A nanobody against an SCP domain-containing protein from Verrucomicrobiales bacterium

The target is an SCP domain-containing protein from Verrucomicrobiales bacterium; the chain shown may be one domain of it.

Target sequence: MGDNDKIAAKENVPDDERKGIQEVNEWRLLLGLNALIIDSKLCDASRGHSEDMERHKFFAHESPLAGKKTPWDRAANEGTKASGENIFMGSTLPAAANKGWFYSPGHHKNMFKGSHKQIGLGRYGRHWTQMFG

Starting nanobody (VHH), numbered sequentially along the chain: EVQLVESGGGLVQPGGSLRLSCAASGRTSDIYQMGWFRQAPGQEREFVALIFRVVDFTDYSDSAKGRFTISRDNAKNTVYLQMNSLKPEDTGVYFCAAEVDDGRDKFYWGQGTQVTVSS

Computed backbone of the complex, before any changes:
Amino acid sequence: MGDNDKIAAKENVPDDERKGIQEVNEWRLLLGLNALIIDSKLCDASRGHSEDMERHKFFAHESPLAGKKTPWDRAANEGTKASGENIFMGSTLPAAANKGWFYSPGHHKNMFKGSHKQIGLGRYGRHWTQMFG
Amino acid sequence: EVQLVESGGGLVQPGGSLRLSCAASGRTSDIYQMGWFRQAPGQEREFVALIFRVVDFTDYSDSAKGRFTISRDNAKNTVYLQMNSLKPEDTGVYFCAAEVDDGRDKFYWGQGTQVTVSS
Repeated sequence: MGDNDKIAAKENVPDDERKGIQEVNEWRLLLGLNALIIDSKLCDASRGHSEDMERHKFFAHESPLAGKKTPWDRAANEGTKASGENIFMGSTLPAAANKGWFYSPGHHKNMFKGSHKQIGLGRYGRHWTQMFG
Repeated sequence: EVQLVESGGGLVQPGGSLRLSCAASGRTSDIYQMGWFRQAPGQEREFVALIFRVVDFTDYSDSAKGRFTISRDNAKNTVYLQMNSLKPEDTGVYFCAAEVDDGRDKFYWGQGTQVTVSS
């Protein structure tokens, strides 16, 4: 928890994204799972996908943009690896995105998978992308 | 797949009210949120309101807060938008939307219903 605050400050992770990650970790710790470490490169990949979905008017894990098709491509483009992705549209609030995912079975399972070590979260407009590593 | 059908649009005077409905059909169990967007001529489609399917949560655009209320009837797979104190700037095509958790995470749109607020 405190290490993520230092990472977010050093890597210029926006406060709404940091708070969204903090909330997921609070839930994970209550469930007896490990806290996830912020990977700012996953945040960058996530924010980029959220921006692409907003600007290019699509909503999907697979991007129509060249070189960015899969979450794994987008993470690799930033120099990191992803093992999961959730997407959301409709609110600028990180808590709304997290609540939507929490009460959606497939998204919930992804958020609380025990093998995840890292997390990124990125917003553009009312789009959110959450990536795990 | 999910299909969405809007109804309830029409012509109304400023200060009036309308109630829009959106009926969902198909694989509705995969829907985790529904909402309303609107589009005036020559404008980008803009968010109006959302409601979660399972938990009580709603959110509104700044322009809708205090005037519009989104609600649901899960037994009918229907969401409603009660629009009060309508203004000419609320004129546009209102689209229902649904976000699904089906492995593809698609956002489905209705055909839209016209709302015209004019004196």

Every structure and every binding outcome described here is computed by a model; none has been measured.

Trial 1. After Y32R, the predicted affinity for the target is lower, and the starting design remains the incumbent. Residue 32 sits in CDR1 of the binder. As tyrosine, it hydrogen-bonds to the backbone of the target's I87 and lies against G100, S104 and H107. Arginine bonds instead to the backbone of G100 and touches only that residue. Nearby, the binder's D101 loses its bond to the backbone of G106 and its packing on S104 and H107. Small gains, F52 on A96 and D105 on F59, do not offset this. A likely reason is that arginine lacks the aromatic ring that tyrosine spreads over this mixed surface.

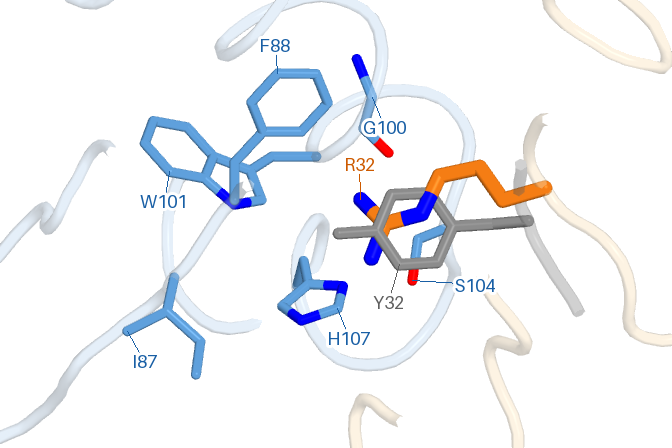
Close-up of Y32R, with the old side chain in gray, the new one in orange and target residues I87, F88, G100, W101, S104 and H107 in blue. Throughout, dashed lines are the polar contacts of just the one model drawn; the description keeps to bonds found in a majority of the models.

Trial 2. The F52N, F57L variant is dropped: it is predicted to bind the target far worse than the incumbent. Both residues belong to CDR2. In the incumbent, F52 packs against the target's F88, K99 and G100, while F57 covers A96 and K99 on the neighboring helix. With both changed, the model cannot place either new side chain reliably, so no replacement contacts can be read. Asparagine is polar and leucine is smaller than phenylalanine, so the pair probably gives up much of the hydrophobic cover on this helix. The trial cannot say which change does more harm.

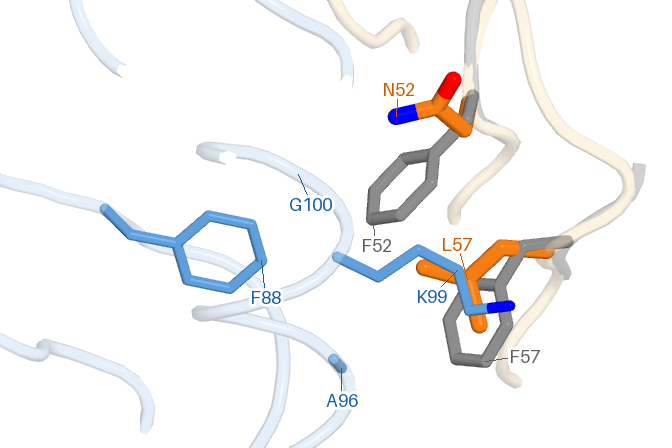
Close-up of F52N and F57L laid onto the earlier design's pose, with target residues F88, A96, K99 and G100.

Trial 3. Summary for F52L: a predicted improvement, so L52 is carried forward in a new incumbent. The change again falls in CDR2, where phenylalanine packs on F88, K99 and G100 of the target. Leucine keeps K99 and G100 but gives up F88, which the binder's Y32 now covers. V54 also reaches the target's Y103, and D59 settles against S91, although V55 loses its contact with K99. The inference is that a smaller side chain, still hydrophobic, suits this spot and lets its neighbors share the surface.

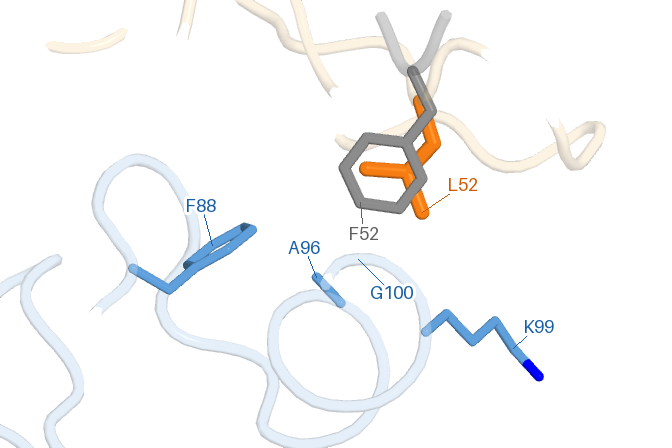
Close-up of F52L, with target residues F88, A96, K99 and G100.

Trial 4. After F57D, the predicted affinity for the target is far lower, and the incumbent stays. In CDR2, F57 lies across the target's A95, A96 and K99, a stretch of helix that offers two small nonpolar side chains beside a lysine. No dependable position emerges for the aspartate, so whether it meets K99 at all is unknown. An acid might be expected to welcome a nearby lysine, but the result suggests that charge does not make up for the lost hydrophobic ring against the alanines.

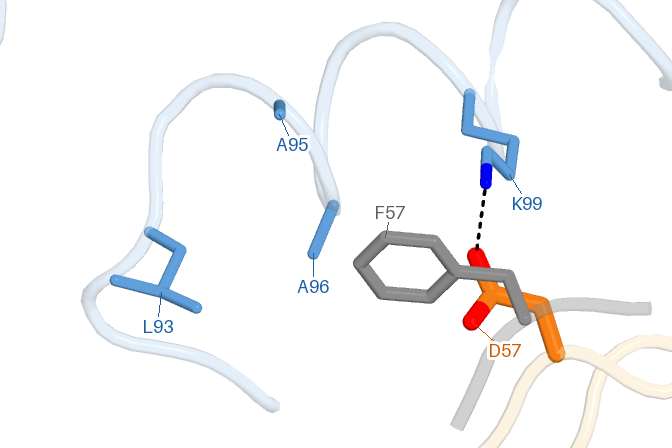
Close-up of F57D, with target residues L93, A95, A96 and K99.

Trial 5. The L50R, D105A variant is not kept: the model expects it to bind the target far worse than the incumbent. L50, in CDR2, packs on the target's G90 and S91. D105, in CDR3, hydrogen-bonds to two target histidines, H61 and H107, and also touches I87. Neither replacement can be placed with confidence. Alanine has no polar group in its side chain, so the bonds to both histidines must go, which probably contributes to the loss. Arginine at 50 arrives at the same time, however, and the two effects cannot be separated.

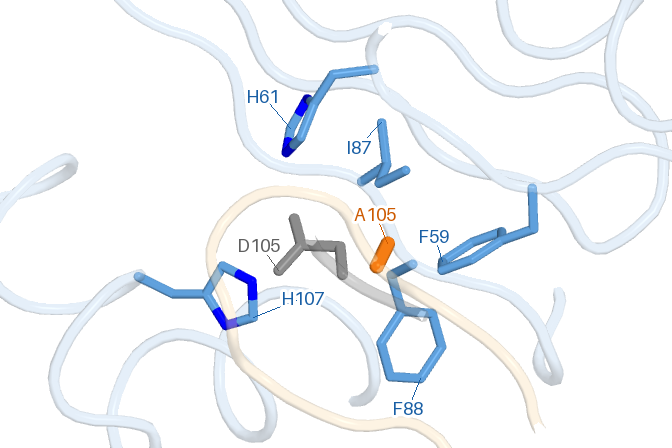
Close-up of D105A laid onto the earlier design's pose, with target residues F59, H61, I87, F88 and H107.

Trial 6. Summary for D105E: a neutral change by prediction, and the incumbent keeps aspartate. Glutamate at this CDR3 position carries the same charge on a longer side chain. It holds the hydrogen bond to the target's H107 and the packing on H61, I87 and H107, and it adds contact with F59, but its bond to H61 is gone. Nearby, the binder's D101 loses its packing on S104 and its bond to the backbone of G106. The near-balance fits the idea that an acid is what matters here, with some freedom in its length.

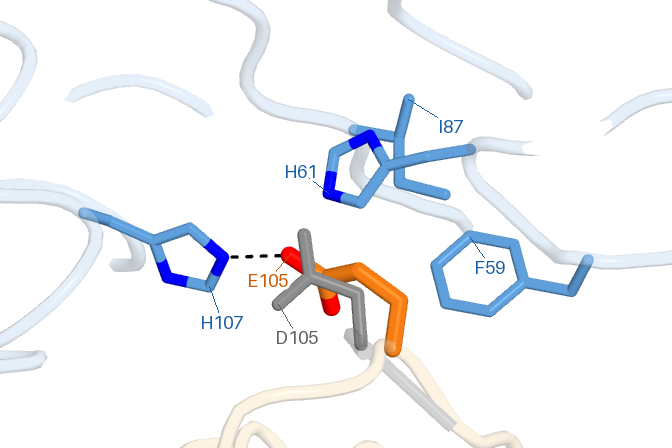
Close-up of D105E, with target residues F59, H61, I87 and H107.

Trial 7. After Y32H and L50G, the predicted affinity for the target is far lower than the incumbent's, so neither change is retained. In the incumbent, Y32 of CDR1 bonds to the backbone of I87 and packs on F88, G100, S104 and H107, while L50 of CDR2 rests on G90 and S91. The model finds no trustworthy arrangement for either substitute. Glycine has no side chain to cover G90 and S91, which plausibly weakens the CDR2 contact. Histidine is also smaller than tyrosine, but how the damage divides between the two is unresolved.

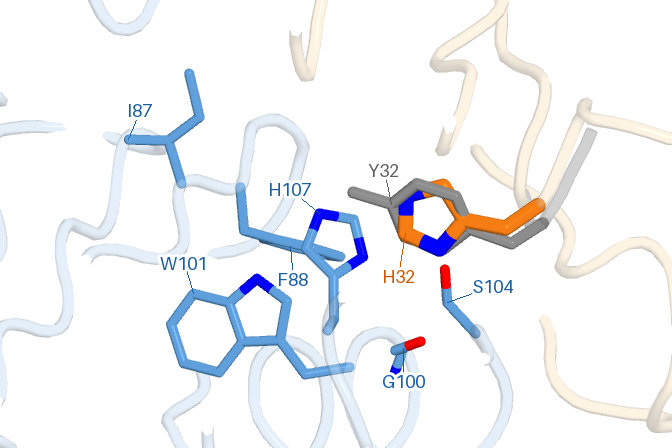
Close-up of Y32H, with target residues I87, F88, G100, W101, S104 and H107.

Trial 8. The D59E, D101H variant is set aside, since it is predicted to bind the target far worse than the incumbent. D59, in CDR2, bonds to the target's S91 and packs on S91 and L93. D101, in CDR3, bonds to S104 and to the backbone of G106, and lies against S104 and H107. The new side chains have no reliable placement. One plausible cost is the loss of D101's negative charge beside the target's H107. Glutamate at 59 keeps its charge but is longer, and its share of the result is unknown.

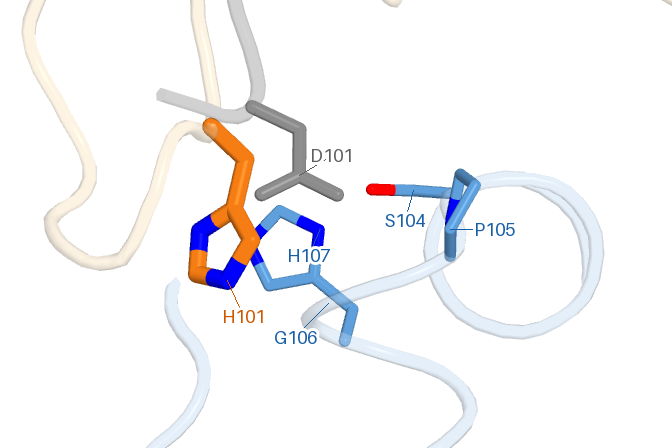
Close-up of D101H, with target residues S104, P105, G106 and H107.

Trial 9. Summary for D59N with D101N: a large predicted setback, and the incumbent is unchanged. The same two binder positions are involved, but now each aspartate gives way to an amide of nearly the same size. Again the modelled complex offers no firm position for either side chain, so the fate of the contacts with S91, L93, S104, G106 and H107 cannot be followed. Because size barely changes, the missing negative charge is the likelier culprit. Whether it matters more at 59 or at 101 remains open.

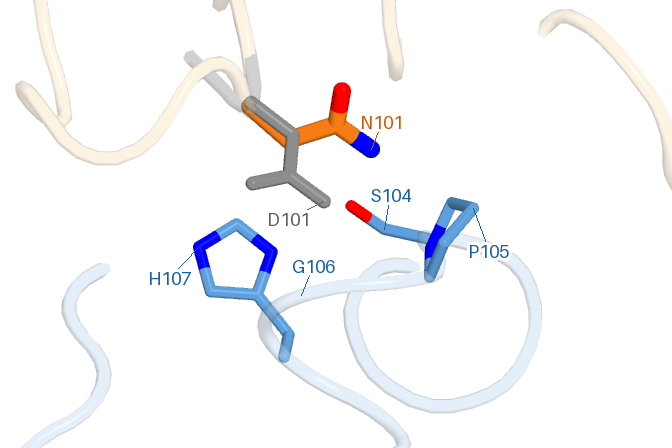
Close-up of D101N laid onto the earlier design's pose, with target residues S104, P105, G106 and H107.

Trial 10. After L52K and E99V, the predicted affinity for the target is far lower, and the incumbent holds its place. L52, the CDR2 leucine, packs on the target's K99 and G100. E99, in CDR3, rests on F59 and bonds to the backbone of M89. Neither replacement settles into a pose that can be trusted. Lysine at 52 would bring a positive charge toward the target's own K99, and repulsion between them is a reasonable suspicion. Valine, for its part, cannot supply the side-chain hydrogen bond that E99 makes, so the fault cannot be pinned on one change.

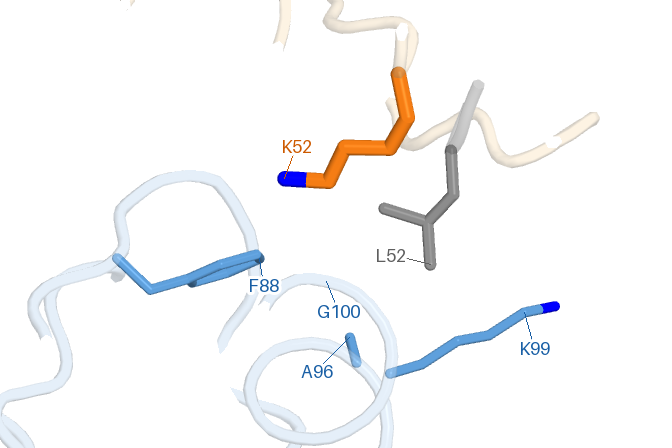
Close-up of L52K, with target residues F88, A96, K99 and G100.

Trial 11. The E99Y variant is rejected: its predicted binding to the target is far worse than the incumbent's. Here the new CDR3 side chain can be seen in the model. Tyrosine still packs on the target's F59 and now packs on and bonds to H107, but the bond to the backbone of M89 disappears. The binder's Y32 is disturbed too, losing its bond to the backbone of I87 and its packing on F88 and G100 while gaining contact with P105. Tyrosine's greater bulk probably crowds this part of the interface, costing more than the new contact with H107 returns.

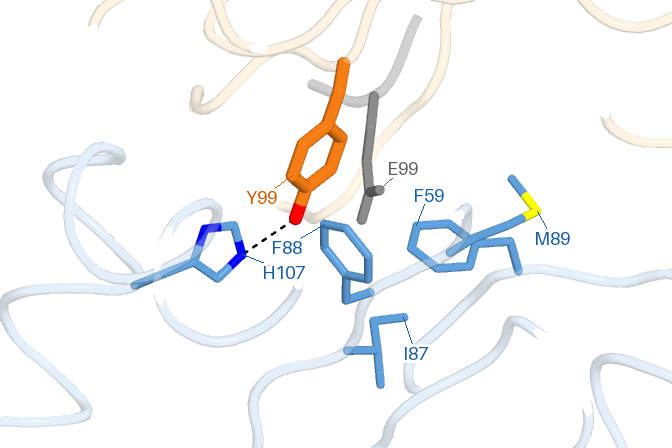
Close-up of E99Y, with target residues F59, I87, F88, M89 and H107.

Trial 12. Summary for F57L: a predicted setback, and phenylalanine stays at this CDR2 position in the incumbent. Leucine still packs on the target's A96 and K99, but contact with A95 is lost. Farther off, the framework residue F37 no longer touches M89. Leucine is hydrophobic, so the position keeps its general character; what it lacks is the breadth of an aromatic ring, which is the probable reason for the weaker prediction. With no other change present, the drop belongs to F57L itself.

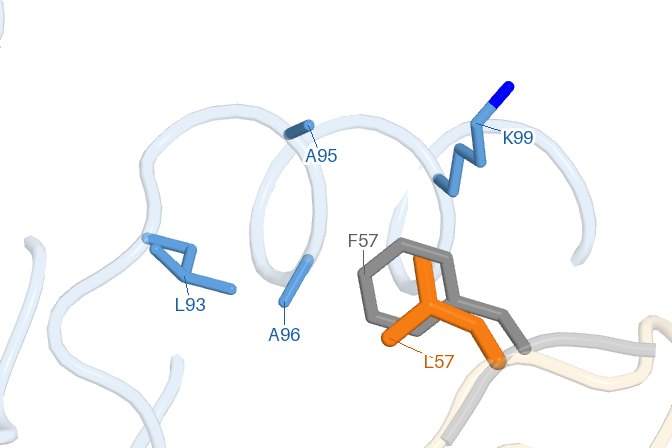
Close-up of F57L, with target residues L93, A95, A96 and K99.

Trial 13. After F57W and D101Y, the predicted affinity for the target is lower, and the incumbent is retained. Tryptophan at 57 keeps A96 and K99, gives up A95 and picks up L93. Tyrosine at 101 packs on G106 and H107 but makes none of the aspartate's hydrogen bonds, to S104 or to the backbone of G106. D105 gains contact with F59. The loss of polar contacts at 101 is a plausible cause, since tryptophan remains aromatic and well engaged, but the pairing leaves the tryptophan itself unjudged.

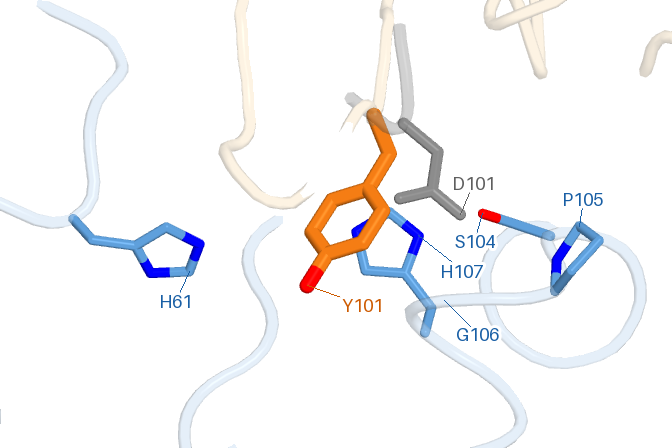
Close-up of D101Y, with target residues H61, S104, P105, G106 and H107.

Trial 14. The E99Q, F107L variant is kept: it is predicted to bind the target better, and both changes pass into the new incumbent. Both positions lie in CDR3. Glutamine at 99 packs on F59 and bonds to the backbone of M89, just as glutamate does. Leucine at 107 packs on F59 and M89, just as phenylalanine does. The listed contacts are therefore the same before and after, and they do not explain the gain. What can be said is that a neutral amide serves at 99 and a smaller hydrophobic residue serves at 107, with the credit undivided.

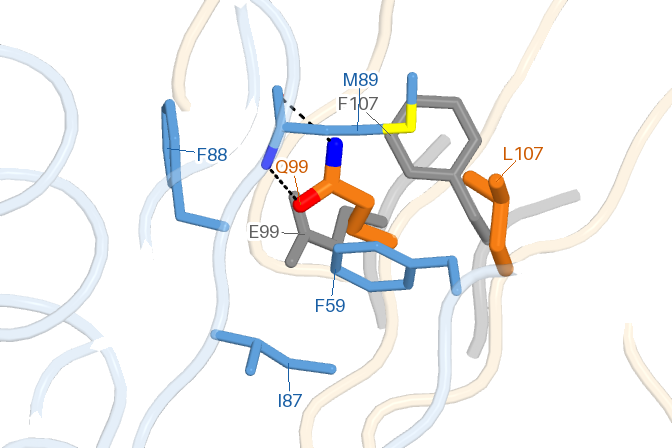
Close-up of E99Q and F107L, with target residues F59, I87, F88 and M89.

Trial 15. Summary for Y32R with D59E: a large setback, as predicted, and the incumbent goes on unaltered. In CDR1, Y32 bonds to the backbone of I87 and packs on F88, G100, S104 and H107. In CDR2, D59 bonds to and packs on S91. Once both are changed, neither side chain has a well-defined place against the target. Arginine again removes the aromatic ring at 32, the likely weakness when that change stands alone. The deeper loss here may owe something to glutamate at 59, but the incumbent also differs, so this is only a hint.

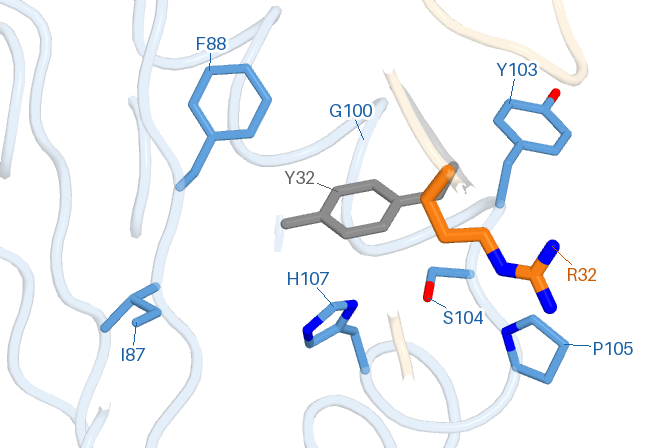
Close-up of Y32R, with target residues I87, F88, G100, Y103, S104, P105 and H107.

Trial 16. After F57L and L107D, the predicted affinity for the target is lower than the incumbent's, and neither change is adopted. Leucine at 57 touches A96 and K99, as phenylalanine does. Aspartate at 107 keeps F59 but loses M89, and Q99 beside it on the target surface drops its bond to the backbone of M89. Y32 also leaves G100. In return, the binder's D59 forms a salt bridge with the target's R126, and the backbone of Y60 bonds to the same arginine. A charged group set among F59 and M89 is probably unfavorable, though F57L may add its own cost.

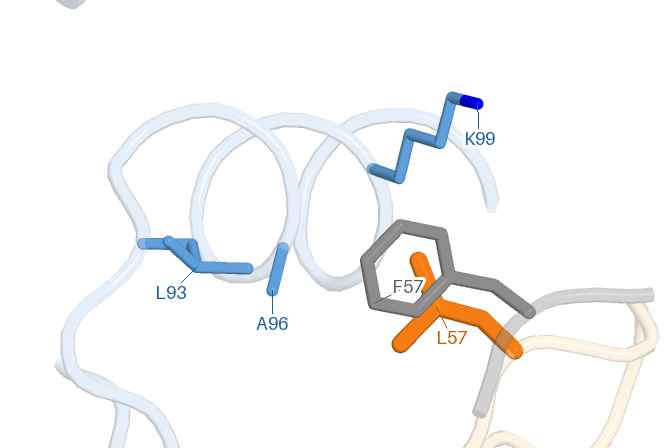
Close-up of F57L, with target residues L93, A96 and K99.

Trial 17. The V55I, G103P variant is kept, with better predicted binding to the target, and I55 and P103 join the incumbent. V55, in CDR2, packs on the target's Y103; isoleucine keeps that contact and adds K99. G103, in CDR3, only brushes H61, and proline makes no lasting contact of its own. D101 gains packing on P105 and hydrogen bonds to both the side chain and the backbone of H107, though it gives up its packing on that histidine. Isoleucine's extra hydrophobic surface may help, but the share due to proline cannot be told apart.

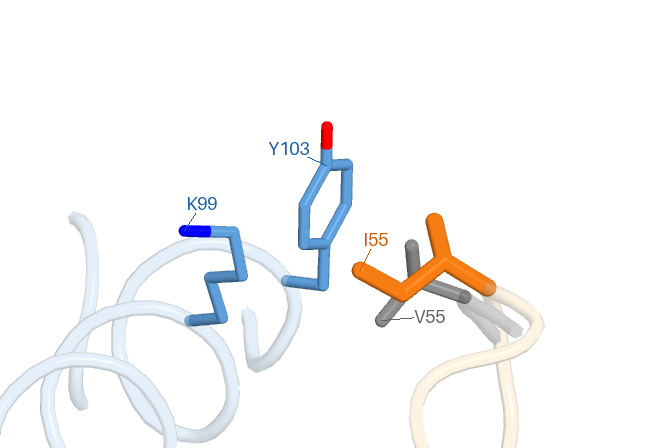
Close-up of V55I, with target residues K99 and Y103.

Trial 18. Summary for V54D with F57L: a setback in the prediction, and the incumbent stands. V54, in CDR2, packs on the target's Y103, whereas aspartate there makes only fleeting contact with it. Leucine at 57 retains the phenylalanine's contacts with A96 and K99. D59 loses its packing on L93. Replacing a hydrophobic side chain with a charged one beside an aromatic ring is a plausible source of the loss, but F57L is present too, and the two changes are not separated.

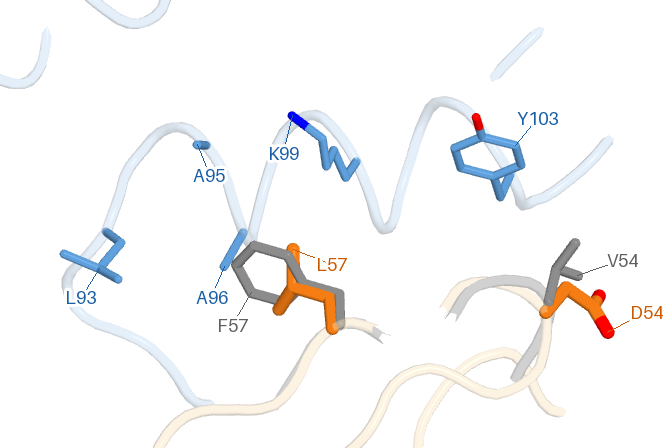
Close-up of F57L and V54D, with target residues L93, A95, A96, K99 and Y103.

The best design overall is the one from trial 17. It carries F52L, V55I, E99Q, G103P and F107L, and is predicted to bind the target far better than the starting nanobody.

Final nanobody: EVQLVESGGGLVQPGGSLRLSCAASGRTSDIYQMGWFRQAPGQEREFVALILRVIDFTDYSDSAKGRFTISRDNAKNTVYLQMNSLKPEDTGVYFCAAQVDDPRDKLYWGQGTQVTVSS

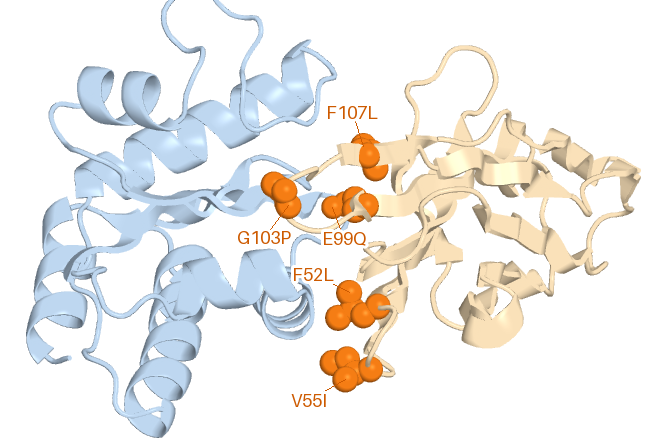
The whole final complex, with the target in pale blue, the binder in pale orange and the side chains that differ from the start as orange spheres.

What this target wants from a binder, as far as the predictions go, is a hydrophobic CDR2 flanked by well-placed polar and acidic groups. Against the helix bearing A95, A96, K99 and Y103, the predictions favor phenylalanine at 57: leucine alone is worse and aspartate far worse, while tryptophan is tested only alongside another change. Position 52 favors leucine over phenylalanine, and the polar asparagine and charged lysine both appear in pairs that fare far worse. Valine at 54 and isoleucine at 55 cover Y103, and an acid at 54 looks unwise, though it is tried only with F57L. Leucine at 50 covers G90 and S91; arginine and glycine there both belong to failing pairs, so its importance is likely but unproven.

The polar positions need more exact chemistry. Aspartate at 101 serves S104, G106 and H107, and histidine, asparagine and tyrosine all accompany poorer predictions, each in a pair. Aspartate at 59 meets S91, and its replacements likewise come only in pairs. At 105 an acid suits H61 and H107, with glutamate about as good as aspartate. Tyrosine at 32 is preferred to arginine, which is worse even alone. At 99, glutamine keeps the bond to the backbone of M89, whereas tyrosine loses it and fares far worse. Leucine at 107 suits F59 and M89, and a charge there is best avoided, again with the doubt that comes from a paired trial.

Some contacts are never tested by a change: Q33 with the backbone of M89, F37 with M89, E44 with K57, and F47 with G90 and R126. Leaving them alone is the cautious choice. In short, the predictions favor keeping CDR2 hydrophobic, keeping the acids that face S91, S104 and the histidines, and making modest changes of size where the character of the side chain already fits.